Mutating a minibinder against a Bacteroidota LTD domain-containing protein

The target is an LTD domain-containing protein from Bacteroidota, or possibly one domain of it: MKQSRAFILFLIICIIFNSCSKDDDNPDITKSVVINELMAINSYTAADQDGEYDDWIELYNLSSNEINLEGYYLSDSKKNRTKWKFPPGTSIAGKGYLIIWADSDTTQAGLHTNYKLSSLGENVLLLSPDLEIIDHVEYGAQANELAYARVPNGTGSFVWRYATFNASND

The starting binder is: QPPKFPKELREAIRKQNEERLEKKKKKIKNRKEKRKAKKDGKDDDDDDDDDYDAEKQYKDLQEAFEAFLEIMKQQ

Folding the sequences together gives this model.
């Protein structure tokens, strides 16, 4: 009878311990921040803070933790990985989205690259400060007003669909 | 939820995409006629929008247009 109390207490501890840990991401979700959606022709889907409709790239943070992007790069060229660097103070909230305007207008407030996206297709690369590729998408020529987006959100393959600007693609 | 396209906007977008496809076909035809004058195209030039990839770009645009038409059928 005394052994049954210790056995029950041991089982309760094992349950609590097992429910506590989990961060054993399967190998398919090893990235923390991914390229989630992009749009290379934007006529009316979303405007920036100044009311302009431009190309955009959306990142998604798969983790529950805020991630600091200072010193990271976002490039449209495999051979020029340092083309655009995130400014100091840039972070992405856990399970959050971050919009970068690819509009060649670095004078605006917010995140604006020094390049535009080709509507005929190209690459987008998210790179670490050490220039390691964190995520890469190659998209083809775009029809007007479609986005190229991961479905399921953050983890899926890219498909052409209506934009889900700054929101889940699901 | 993405917003539904008004009928007039849907037709305008479809027309623009059809015009882009026809323009691309014409560019491919014209490049085939001019190909004998062009010598470049090596990796050392390193332009991501190389004119020699026009047929790939047409195919990609056609795939995007077909995806757009499929989505419009669901509206």
């Amino acid at each position: 009878m005394k052994q049954s109390r210790a056995f029950i207490l041991f089982l309760i501890i094992c349950i609590i311990f097992n429910s506590c840990s989990k961060d054993d991401d399967n190998p398919d979700i090893t990235k923390s921040v991914v390229i989630n959606e992009l749009m290379a022709i934007n006529s009316y889907t979303a405007a920036d803070q100044d009311g302009e409709y431009d190309d955009w790239i959306e990142l998604y943070n798969l983790s529950s933790n805020e991630i600091n992007l200072e010193g990271y790069y976002l490039s449209d060229s495999k051979k020029n990985r340092t083309k655009w660097k995130f400014p100091p103070g840039t972070s992405i909230a856990g399970k959050g989205y971050l919009i970068i305007w690819a509009d060649s207008d670095t004078t605006q407030a917010g995140l604006h690259t020094n390049y535009k996206l080709s509507s005929l297709g190209e690459n987008v690369l998210l790179l670490s400060p050490d220039l390691e590729i964190i995520d890469h998408v190659e998209y083809g020529a775009q029809a007007n007003e479609l986005a190229y987006a991961r479905v399921p959100n953050g983890t899926g393959s890219f498909v052409w669909r209506y934009a889900t600007f700054n929101a889940s693609n699901d | 939820q993405p917003p539904k396209f008004p009928k007039e906007l849907r037709e305008a977008i479809r027309k623009q995409n059809e015009e882009r496809l026809e323009k691309k076909k014409k560019k491919i035809k014209n490049r085939k006629e001019k190909r004998k004058a062009k010598k470049d195209g090596k990796d050392d030039d390193d332009d991501d929008d190389d004119d020699y990839d026009a047929e790939k770009q047409y195919k990609d645009l056609q795939e995007a247009f077909e995806a757009f038409l499929e989505i419009m059928k669901q509206q």

Every structure and outcome here comes from computational prediction, and no binding has been measured.

Q: Round 1 puts proline in place of Ala64, in the binder's second helix. What happens?

A: The modelled interaction gets weaker, and the starting design remains the template. Ala64 rests against target Gln142, Ala143 and Trp160, while the mutant cannot be placed reliably. Proline can distort a helix, which may matter in this particular sequence.

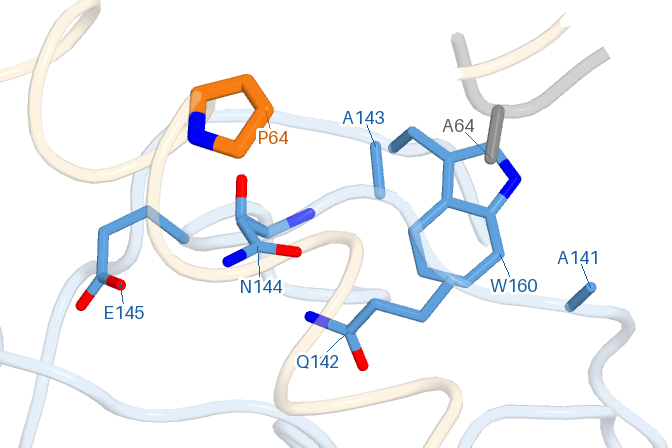
Proline (orange) in place of Ala64 (gray), overlaid on the template's pose, with target residues including Gln142, Ala143 and Trp160 in blue. Here and below, any dashes link polar atoms that lie close in one sampled model; the text goes by what most predictions agree on, which may be fewer bonds.

Q: What does leucine in place of Phe68, further along that helix, do in round 2?

A: It makes the modelled interaction much stronger, and this design becomes the template. Phe68 touches target Leu146, whereas leucine meets both Leu146 and Tyr162. A smaller, branched hydrophobic side chain seems to fit this patch better than a ring. Elsewhere, binder Pro2 reaches target Thr164 and binder Arg20 hydrogen-bonds to target Asn144, though binder Gln75 loses its bond to Tyr162.

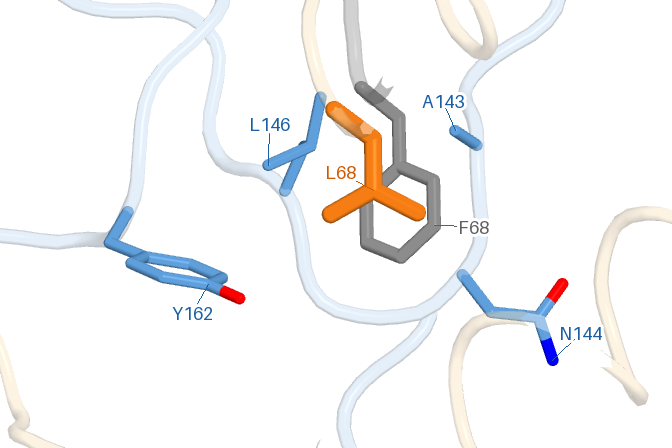
Leucine in place of Phe68, beside target Leu146 and Tyr162.

Q: Round 3 combines alanine in place of Leu9, histidine in place of Ala64 and asparagine in place of Phe65. How does it fare?

A: The modelled interaction weakens. His64 hydrogen-bonds to the target's Trp160 and Ala141 backbone, Ala9 still touches target Tyr44, and position 65 still only grazes target Ala143. However, binder Pro2 and Phe5 let go of target Thr164 and Tyr162, respectively. Such losses may outweigh the new bonds.

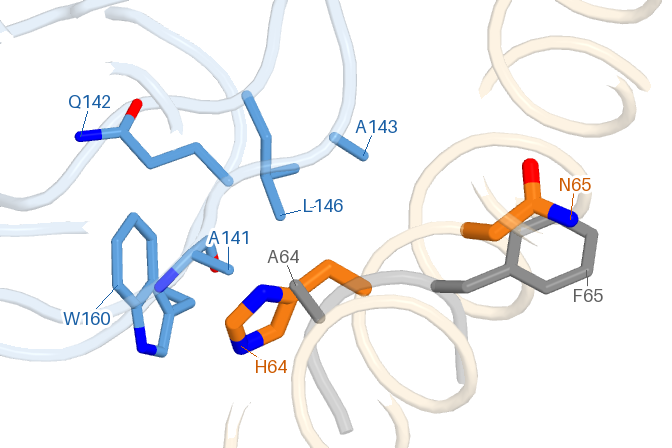
Histidine in place of Ala64 and asparagine in place of Phe65, near target Ala141, Ala143 and Trp160.

Q: What follows in round 4 from leucine in place of Pro3, arginine in place of Asn17 and serine in place of Gln75?

A: The modelled interaction is far weaker, with no dependable binding position. In the template, Pro3 and Gln75 touch target Tyr162, and Asn17, in the first helix, hydrogen-bonds to the backbone of target Asn144. Arginine may be too long to reproduce that bond.

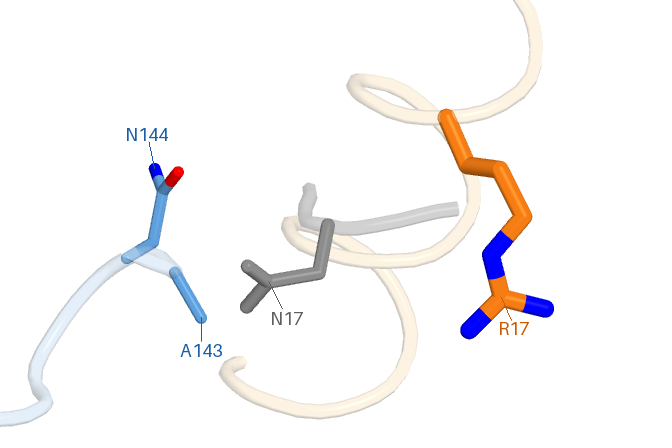
Arginine in place of Asn17, overlaid on the template's pose by target Ala143 and Asn144.

Q: Round 5 has tyrosine in place of Lys4, alanine in place of Phe65 and aspartate in place of Leu68. What results?

A: The modelled interaction weakens sharply, and the binder's placement becomes uncertain. Lys4 and Phe65 make little contact, so the likeliest cause is a charge where Leu68 meets the largely nonpolar target Leu146 and Tyr162.

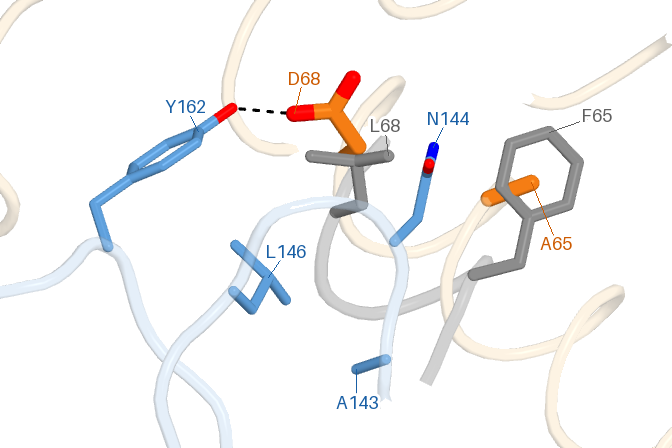
Aspartate in place of Leu68 and alanine in place of Phe65, near target Ala143, Leu146 and Tyr162.

Q: How does round 6 go, with isoleucine in place of Pro3, methionine in place of Leu9 and proline in place of Ala64?

A: The modelled interaction gets stronger, and all three mutations enter the template. Position 3 trades target Tyr162 for Thr45 and forms a backbone hydrogen bond with target Ala163, perhaps because isoleucine has the amide hydrogen that proline lacks. Met9 keeps the contact with target Tyr44. Pro64 adds target Ala141 and Trp160 to the Gln142 and Ala143 that alanine touches by this stage.

The same proline is unfavorable in round 1, so either its effect depends on the surrounding sequence or its companions compensate.

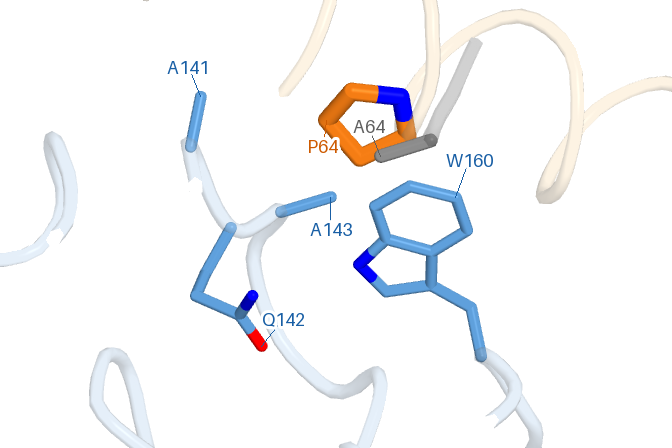
Proline in place of Ala64, with target Ala141, Gln142, Ala143 and Trp160.

Q: Round 7 brings tyrosine in place of Phe5, leucine in place of Asn17 and tryptophan in place of Gln75. What is the effect?

A: A much weaker modelled interaction results, without a trustworthy arrangement. Leucine's side chain cannot make Asn17's hydrogen bond, and an added hydroxyl may crowd Phe5's spot among target Tyr44, Glu145 and Tyr162.

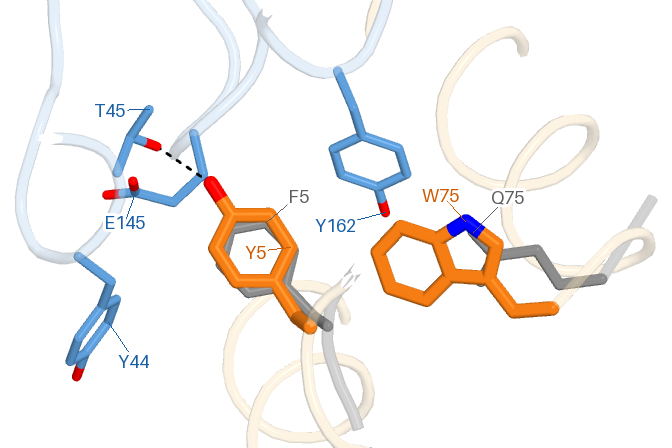
Tyrosine in place of Phe5 and tryptophan in place of Gln75, near target Tyr44, Glu145 and Tyr162.

Q: What about round 8, with lysine in place of Ile3, leucine in place of Met9 and glutamine in place of Asn17?

A: The modelled interaction becomes far weaker, and no clear complex emerges. Leu9 is tolerated in earlier templates, so suspicion falls on the others. Lysine brings charge near target Thr45, and glutamine's extra carbon may misalign its amide with target Asn144.

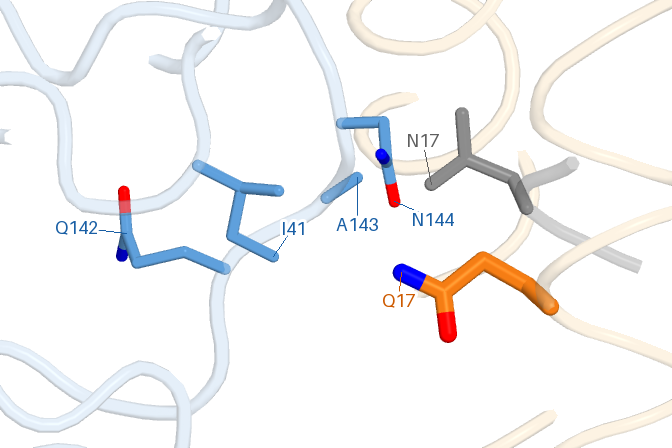
Glutamine in place of Asn17, overlaid on the template's pose by target Ala143 and Asn144.

Q: Round 9 puts glutamate in place of Gln16, lysine in place of Asp44 and alanine in place of Pro64. Which way does it go?

A: The modelled interaction gets weaker. Glu16 keeps glutamine's hydrogen bond to target Tyr44, and binder position 44 has no lasting contact either way. Ala64 loses target Ala141 and Trp160, suggesting that proline's ring is useful in this template.

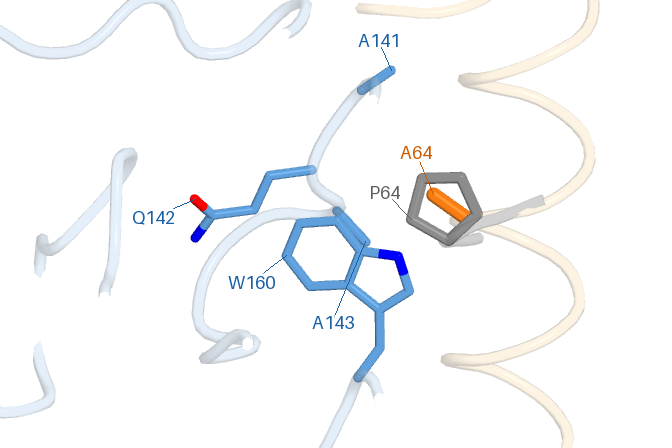
Alanine in place of Pro64, with target Ala141, Gln142, Ala143 and Trp160.

Q: What comes of lysine in place of Ile13, histidine in place of Asn17 and methionine in place of Pro64 in round 10?

A: The modelled interaction weakens greatly, leaving the new contacts unresolved. Ile13's packing against target Tyr44 and Glu145, Asn17's hydrogen bond and Pro64's fit beside target Trp160 could all be disturbed.

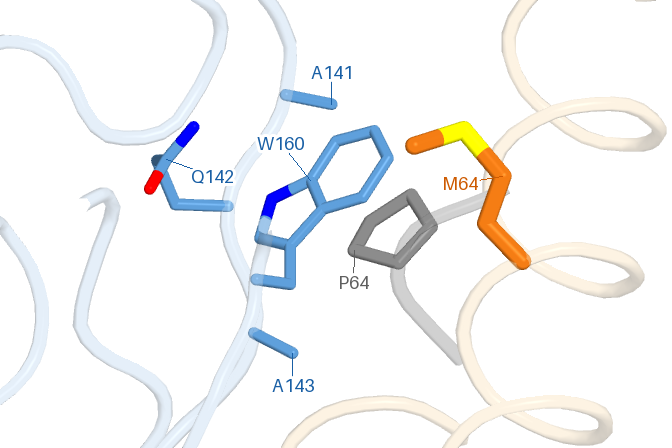
Methionine in place of Pro64, overlaid on the template's pose near target Ala143 and Trp160.

Q: Round 11 tries alanine in place of Pro2, glutamate in place of Gln16 and alanine in place of Pro64. How does it compare?

A: It gives a weaker modelled interaction. Glu16 hydrogen-bonds to target Tyr44 and Asn144, but Ala2 loses target Thr164, and binder positions 64 and 67 both lose target Trp160. As in round 9, Glu16 accompanies Ala64, so their effects cannot be separated.

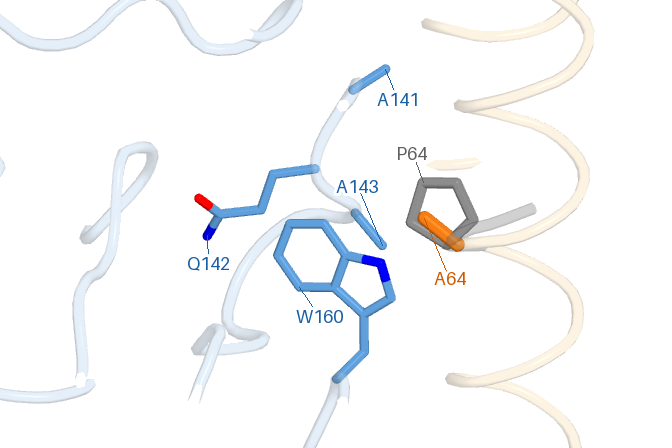
Alanine in place of Pro64, beside target Gln142, Ala143 and Trp160.

Q: What happens in round 12, with serine in place of Asn17, tyrosine in place of Glu63 and aspartate in place of Gln75?

A: The modelled interaction is much weaker, and the binder finds no convincing position. Serine may be too short to reach the backbone of target Asn144. Replacing Glu63, which lies against target Trp160, could also contribute, while Gln75 is peripheral.

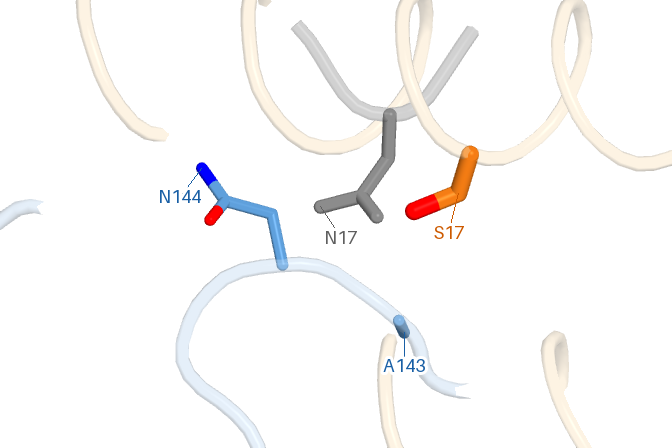
Serine in place of Asn17, with target Ala143 and Asn144.

Q: Round 13 uses asparagine in place of Pro2, leucine in place of Asn17 and lysine in place of Arg20. What is the outcome?

A: The modelled interaction gets far weaker, with its geometry in doubt. Arg20 hydrogen-bonds to the target's Ser119 and Gln142 backbone, a bridge that lysine may not sustain without arginine's forked tip. Losing Asn17, or Pro2's packing, could equally be responsible.

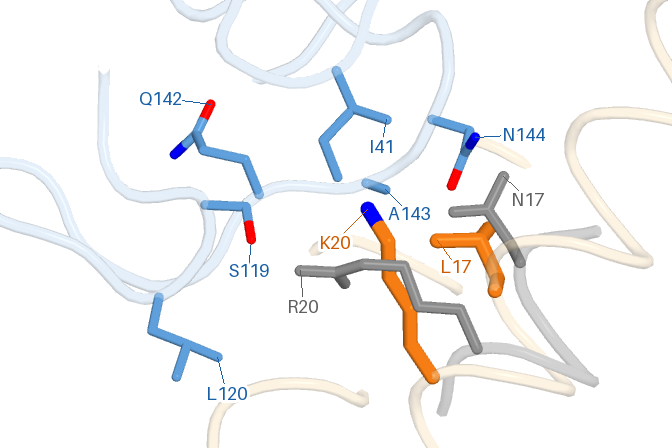
Lysine in place of Arg20 and leucine in place of Asn17, overlaid on the template's pose near target Ser119, Gln142 and Asn144.

Q: How do phenylalanine in place of Ile3, isoleucine in place of Glu63 and alanine in place of Leu68 fare in round 14?

A: They leave the modelled interaction much weaker and the binder without a reliable position. Alanine is probably too small to span target Leu146 and Tyr162, though the mutations beside target Thr45 and Trp160 may share the blame.

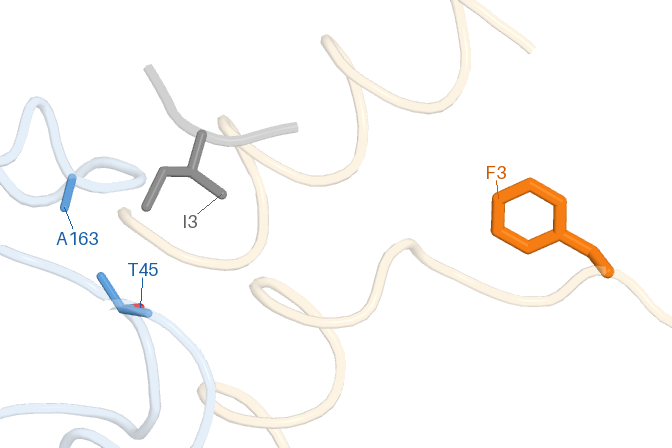
Phenylalanine in place of Ile3, with target Thr45 and Ala163.

Q: Round 15 puts lysine in place of Ala12, glutamate in place of Asp46 and lysine in place of Glu63. What follows?

A: The modelled interaction strengthens, and this design becomes the template. Ala12 has no lasting contact, but Lys12 lies against target Tyr44 and hydrogen-bonds to it, as suits a long carbon chain with a polar tip. Glu46 stays off the interface, and Lys63 only brushes target Trp160. Lys12 is thus the likeliest contributor, though it is not tested alone.

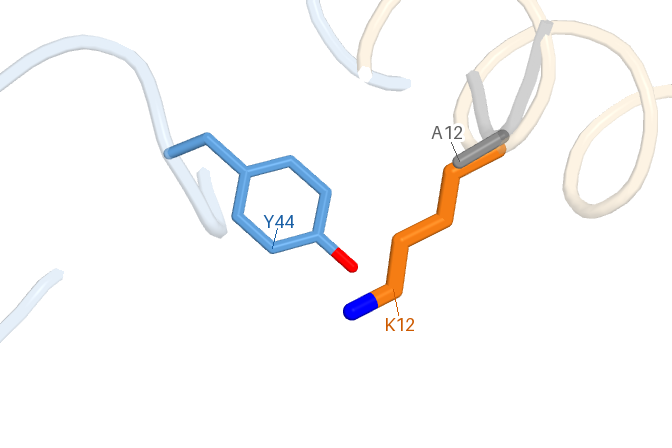
Lysine in place of Ala12, beside target Tyr44.

The round 15 design is the best overall, with a far stronger modelled interaction than the start. It carries Ile3, Met9, Lys12, Glu46, Lys63, Pro64 and Leu68: QPIKFPKEMREKIRKQNEERLEKKKKKIKNRKEKRKAKKDGKDDDEDDDDDYDAEKQYKDLQKPFEALLEIMKQQ

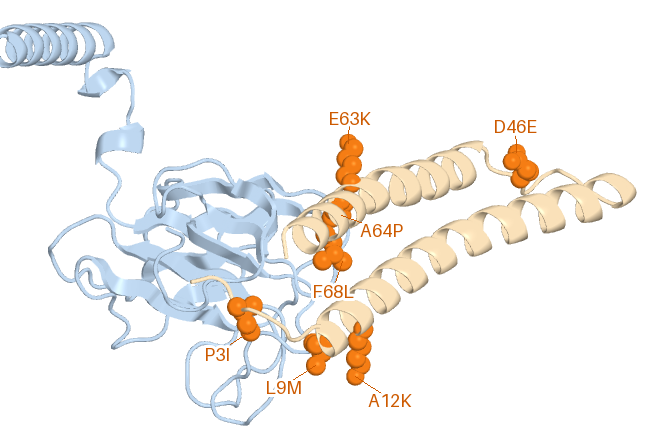
The final complex, with the target pale blue, the binder pale orange and side chains that differ from the start as orange spheres.

The predictions most clearly favor a medium-sized hydrophobic residue at binder position 68, joining Ile71 against target Leu146 and Tyr162. Around target Tyr44, they favor the binder's nonpolar Phe5, Met9 and Ile13, with hydrogen bonds from Lys12 and Gln16. The binder's Ile3, Asn17 and Arg20 bond to the backbone of target loops, while its compact Pro2 covers target Thr164 and, in this sequence, Pro64 and Ala67 cover target Trp160.

The predictions disfavor phenylalanine at position 68, and probably charged or tiny residues there too. Every design that replaces Asn17 has a far weaker modelled interaction, although each carries other mutations, so they also favor keeping that short amide.